# Minibinder design review: Streptomyces bleomycin resistance protein

The target is the bleomycin resistance protein from Streptomyces.

Target sequence: MSAERAVPVLRVRDMDTSLPWYARLGFHPRWEHRFGPGFPRYAELARGPVRLHLSEHGGDAPPDGLVYLRLADPGAVAAEFGARLRDQPWGPEAELRDPDGNRLRVGPLDD

Starting binder sequence: MNAGERERALELARARARELIREGRVSSLGNALYELREWLIRELGRLYTEKELQDVAGQVAVEAFDEIEQ

Here is the predicted structure of the unmutated complex.
Amino acid sequence: MSAERAVPVLRVRDMDTSLPWYARLGFHPRWEHRFGPGFPRYAELARGPVRLHLSEHGGDAPPDGLVYLRLADPGAVAAEFGARLRDQPWGPEAELRDPDGNRLRVGPLDD
Amino acid sequence: MNAGERERALELARARARELIREGRVSSLGNALYELREWLIRELGRLYTEKELQDVAGQVAVEAFDEIEQ
């Protein structure tokens, strides 16, 4: 499908730590690349049509990124991490932190 | 992909990287990798695997990023 999309890029320290964490959130690598032995890694993750990029390279993204995810199963996802949805003026939401401090807010699909 | 095919793919990717640099579209290592990877798959994906083309893109991305860092 050739459609316009946004692809957030999140800074991570260690792909081996991050990939299992994001797998619990339902994201799996579509591809990954290492720029050389001992060099930083870069990956594209997918959960259905949703794409995220993770980079170990500081020039690709600042730390402490923030992404909103509108998901079909936000309660189940939050529960996987021992969290629960909390009411906000815009709807129920949980905020998860990945191993590097990136913030993933999880809430229901748009109407 | 043999060595000769790889060298030709590198030449194509380098020409594309020069275009991206002229257009101000190389801003980071990951950006260069992603732009070149997607372009090479469109141009040569019928002939070579995504992994082969990604390896070419990665090499040229490093070259392009080093160039703008200079």

Every structure and every effect on binding described here is a computational prediction, not a measurement.

## L33R

Swapped into the starting design, which serves as the parent sequence, L33R severely impairs predicted binding. The binder's L33, on helix 2, nestles among the target's W31, H33, F35 and Y42. With arginine there, the binder cannot be placed reliably on the target, probably because burying a charge among these rings is costly. The parent sequence is kept.

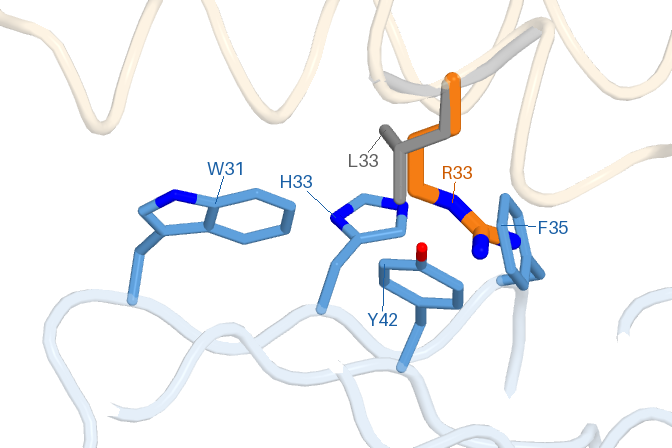
L33R overlaid on the parent's pose, with the old side chain in gray, the new one in orange, and target residues W31, H33, F35 and Y42 in blue. Here and below, any dashes link polar atoms that lie close in one sampled model; a bond that most other predictions lack is treated as absent in the text.

## G30L

On a quick pass, G30L seems to hurt predicted binding badly. In the parent, the backbone of G30 on helix 2 hydrogen-bonds to the target's D60. The candidate has no dependable binding mode and is dropped. Such a close backbone approach may leave no room for a leucine side chain.

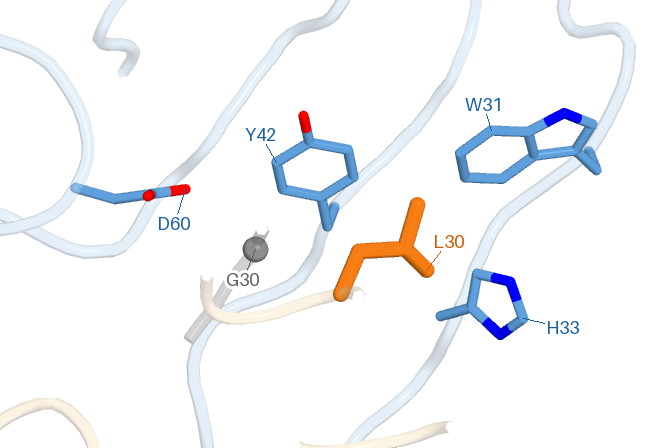
G30L with target residues W31, H33, Y42 and D60.

## N31V and G58Y

Once N31V and G58Y are introduced, the modelled interaction weakens sharply. The binder's N31 on helix 2 only grazes the target's D60, and G58 on helix 3 brushes the target's H33 and F35. The candidate's placement is uncertain. A tyrosine in place of glycine could crowd the interface, but neither substitution is tested alone, and neither is kept.

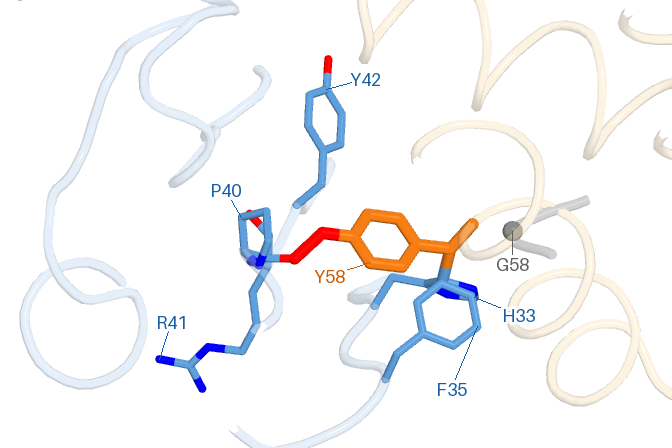
G58Y with target residues H33, F35, P40, R41 and Y42.

## L33V and R37K

Placed in the parent sequence, L33V and R37K greatly reduce predicted binding. Both original helix 2 residues lie against the target's W31, and the candidate finds no settled position. Valine may reach too little of the aromatic cluster, while lysine keeps the charge but lacks arginine's flat guanidinium group, which suits a tryptophan face. Both are discarded.

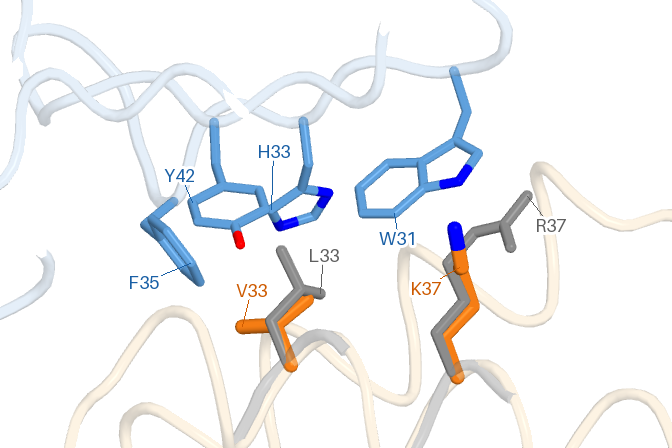
L33V and R37K overlaid on the parent's pose, with target residues W31, H33, F35 and Y42.

## S28K and D55Y

At first look, S28K with D55Y seems to do serious harm to computed binding. The binder's S28, in the loop before helix 2, touches and hydrogen-bonds to the target's D60, whereas D55 on helix 3 hardly reaches the target's H33. No trustworthy complex emerges, and the parent stands. Lysine complements aspartate in charge but may be too long to replace serine's close hydrogen bond, though the tyrosine could also be responsible.

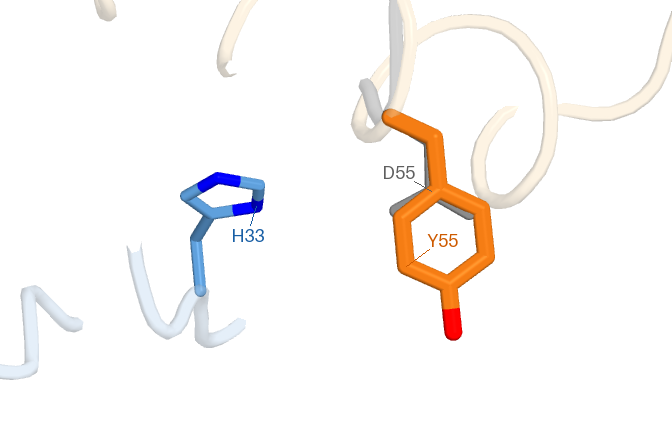
D55Y overlaid on the parent's pose, with target residue H33.

## L33I and V62I

With L33I and V62I in place, the predicted interaction becomes much weaker. In the parent, L33 and the helix 3 residue V62 both contact the target's F35. These conservative substitutions leave the binder without a clear docking position, which suggests that shape matters here as well as hydrophobicity. Neither is carried forward.

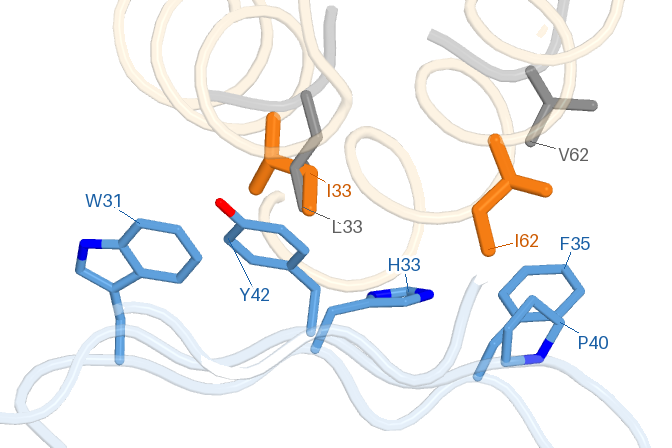
L33I and V62I with target residues W31, H33, F35, P40 and Y42.

## G30F

Swapped into the parent sequence, G30F strongly impairs modelled binding. The candidate cannot be positioned with confidence, so the backbone hydrogen bond from binder position 30 to the target's D60 is no longer assured. Phenylalanine fares like leucine, reinforcing the inference that space is tight. Glycine stays.

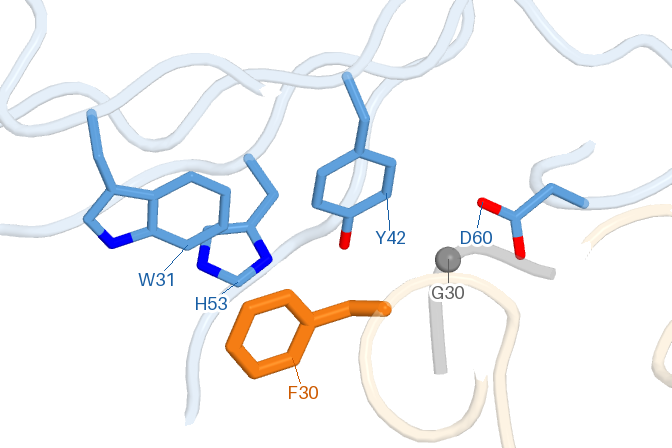
G30F with target residues W31, Y42, H53 and D60.

## L33M

A quick pass on L33M points to a large loss of predicted binding. Leucine's contacts with the target's W31, H33, F35 and Y42 give way to an ill-defined complex. Methionine is also nonpolar, so hydrophobicity alone appears insufficient, and its slender, flexible chain may fill the site poorly. The parent is unchanged.

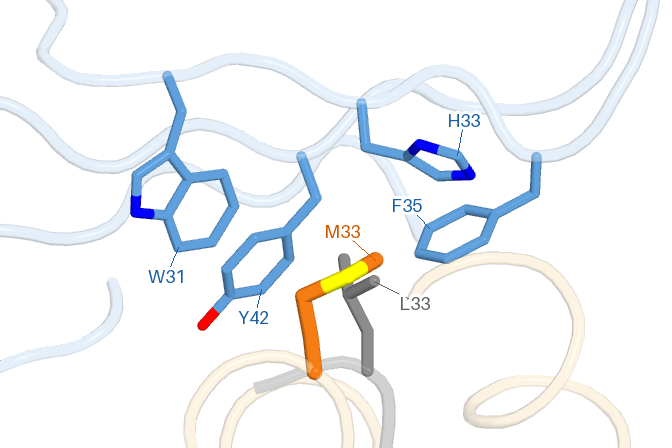
L33M with target residues W31, H33, F35 and Y42.

## R37M and Q54I

Once R37M and Q54I are introduced, the computed interaction weakens markedly. The binder's R37 rests on the target's W31. Its Q54, on helix 3, hydrogen-bonds to the target's E32 backbone and to target H33, which it also lies against. Isoleucine's side chain cannot make those bonds, a plausible reason for the candidate's uncertain placement, although losing the arginine may contribute. The pair is set aside.

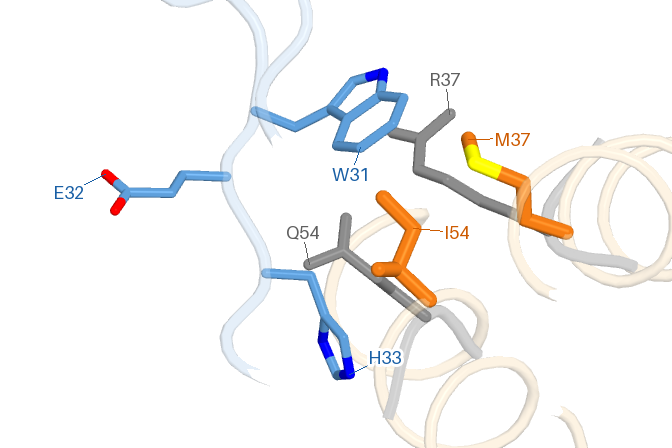
Q54I and R37M with target residues W31, E32 and H33.

## R37Q and F65L

Built into the parent sequence, R37Q and F65L cut predicted binding steeply. The parent sets R37 against the target's W31, and F65, on helix 3, against the target's H57. Both replacements offer less flat surface to these rings, which may be why no reliable arrangement is found. The parent keeps both residues.

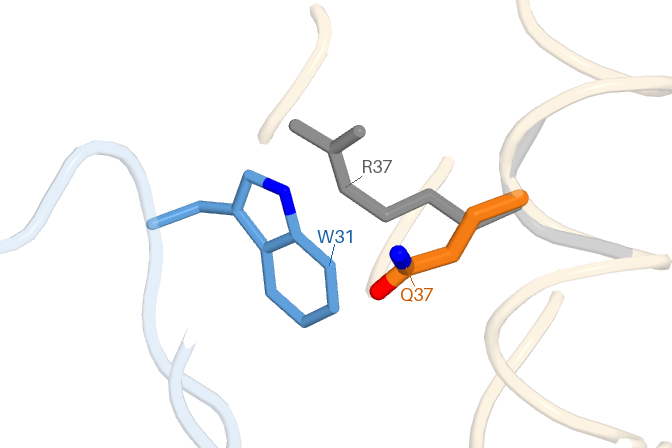
R37Q overlaid on the parent's pose, with target residue W31.

## G30M and Y34I

On a first reading, G30M with Y34I seems very damaging to predicted binding. In the parent, G30 bonds through its backbone to the target's D60, and Y34, one helical turn along, leans on the target's W31 and H53. The candidate's binding mode is unresolved, and it is dropped. Added bulk at position 30 could be enough to explain this, so little can be concluded about the tyrosine.

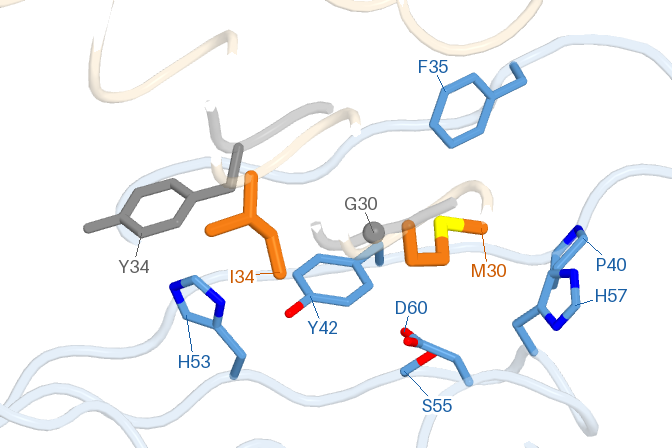
G30M and Y34I with target residues including Y42, H53, H57 and D60.

## N31R and R37I

After N31R and R37I go in, the modelled interaction is far weaker. The binder's N31 has only glancing contact with the target's D60, while R37 lies against the target's W31. An arginine at 31 could in principle pair with that aspartate, but the complex is too uncertain to show it. Neither substitution is kept. Each candidate lacking R37 so far has suffered, always alongside a second change.

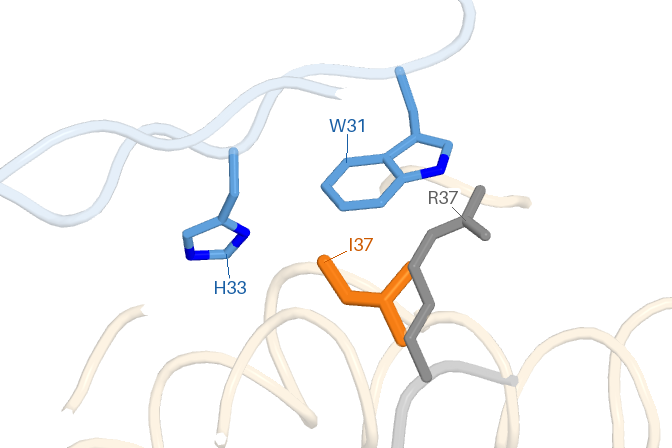
R37I with target residues W31 and H33.

## L29F and Y34K

Swapped into the parent sequence, L29F and Y34K heavily impair expected binding. The binder's L29, at the start of helix 2, contacts the target's F35 and H57 and makes a backbone hydrogen bond to its D60. The candidate has no well-defined position on the target. Phenylalanine may crowd this end of the helix, or lysine may be a poor replacement for a ring against the target's W31 and H53. The parent is retained.

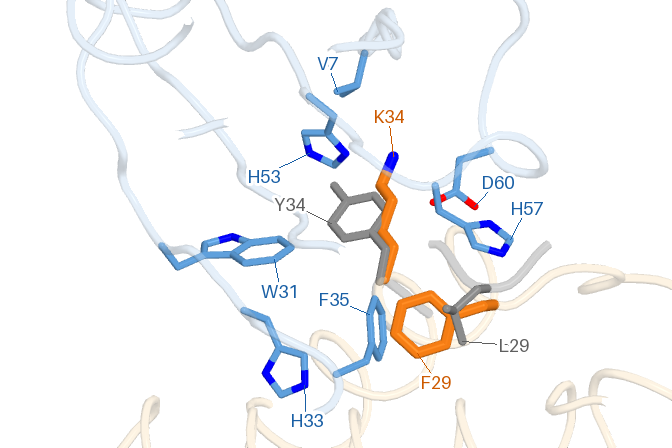
L29F and Y34K overlaid on the parent's pose, with target residues including W31, F35, H53, H57 and D60.

## L33F

On a quick pass, L33F seems to help predicted binding. Phenylalanine meets the same target residues as leucine: W31, H33, F35 and Y42. A rigid, flat ring probably fills this aromatic cluster more fully and adds ring-to-ring interactions that aliphatic side chains cannot. The gain comes even though the binder's Q54 loses its hydrogen bond to the target's H33. This candidate becomes the parent sequence.

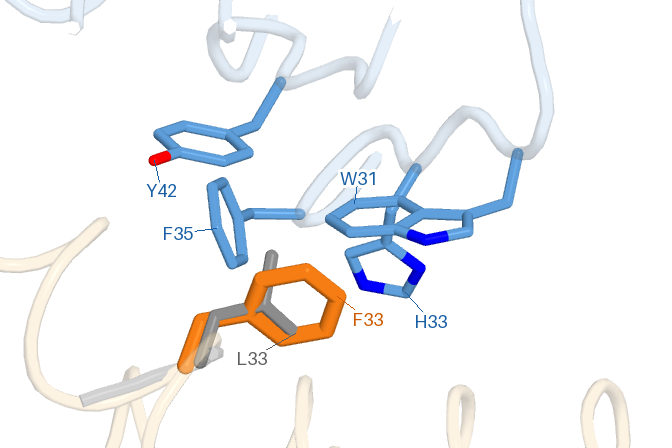
L33F with target residues W31, H33, F35 and Y42.

## A3P

Once A3P is introduced into the new parent, the predicted interaction persists essentially unaltered. Binder position 3, at the start of helix 1, has no consistent contact with the target as either alanine or proline. Helices often tolerate proline in their first turn, which may explain the neutral result. The substitution is not carried forward.

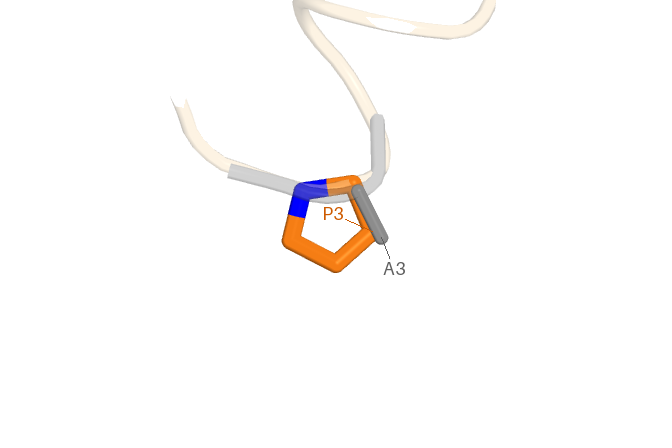
A3P, with no target residue close enough to be drawn.

## A9V and A64V

Added to the parent sequence, A9V and A64V greatly boost predicted binding. Neither position, 9 on helix 1 or 64 on helix 3, is in steady contact with the target before or after. The new contacts appear elsewhere: the binder's V62 now reaches the target's F39, and E69, in the binder's tail, touches and hydrogen-bonds to the target's H57.

The larger valines may adjust the binder's internal packing and so change how helix 3 and the tail meet the target. The contacts do not establish that mechanism, and neither valine can be credited alone. Both join L33F in the parent sequence.

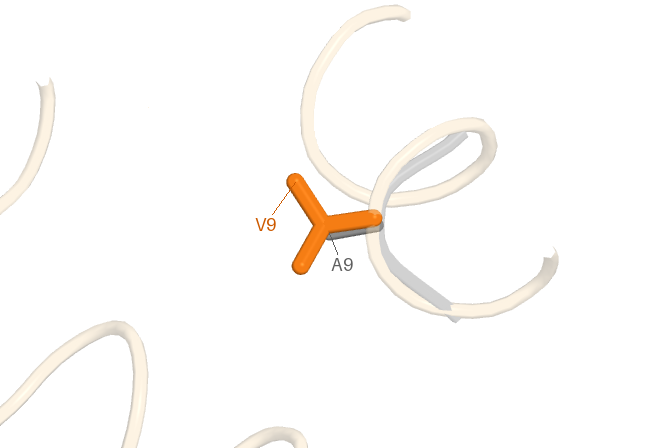
A9V, with no target residue near enough to be shown.

## F33Y and E69R

At first look, F33Y with E69R seems to hurt computed binding severely. In the parent, F33 occupies the target's aromatic cluster, and E69 bonds to the target's H57 while lying near the like-charged target D60. Arginine would remove that repulsion, yet the candidate cannot be docked with any certainty. The tyrosine hydroxyl may be buried without a partner, or arginine may disrupt the histidine contact. The parent stands.

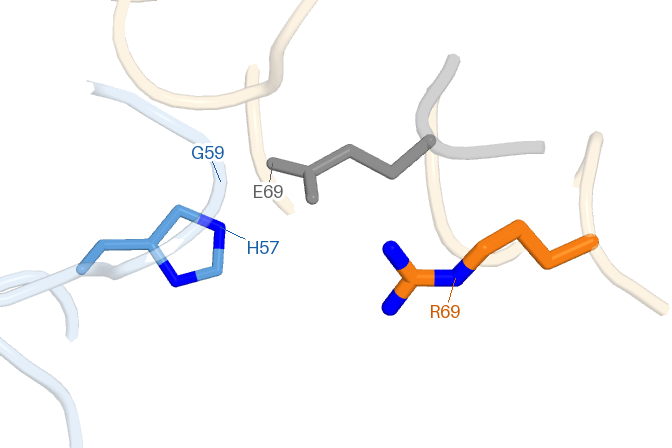
E69R overlaid on the parent's pose, with target residues H57 and G59.

## Final design: A9V, L33F and A64V

The best design carries A9V, L33F and A64V. It is predicted to bind far better than the starting design, and its interface is modelled with confidence.

Final binder sequence: MNAGERERVLELARARARELIREGRVSSLGNAFYELREWLIRELGRLYTEKELQDVAGQVAVEVFDEIEQ

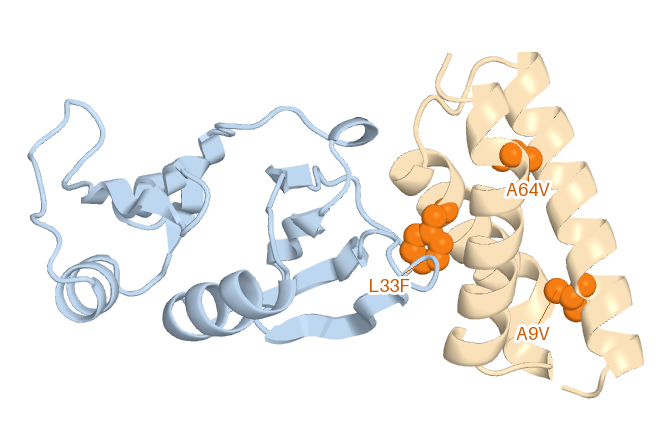
The whole final complex, with the target in pale blue, the binder in pale orange, and the side chains changed by A9V, L33F and A64V as orange spheres.

## What this target wants from a binder

The predictions favor phenylalanine at binder position 33, set among the target's W31, H33, F35 and Y42. Leucine serves less well, and methionine and arginine are far worse. They also favor glycine at binder position 30, whose backbone joins the binder's S28 in hydrogen-bonding to the target's D60. Positions 30 and 33 have the firmest evidence, because single substitutions test them.

The other preferences rest on modelled contacts and paired substitutions. The favored binder presents a small polar S28, an aliphatic L29 against target F35 and H57, and the flat groups of Y34 and R37 against target W31. Along helix 3 and the tail, it offers a polar Q54 to the target's E32 backbone, a compact V62 to target F35 and F39, and an aromatic F65 and hydrogen-bonding E69 to target H57. Away from the interface, valines at binder positions 9 and 64 are favored as a pair.

The predictions argue against bulk at binder position 30 and against charged or long, flexible side chains at 33. They also counsel caution with seemingly conservative swaps at the interface, and with trading a short hydrogen bond for a possible charge pair with the target's D60.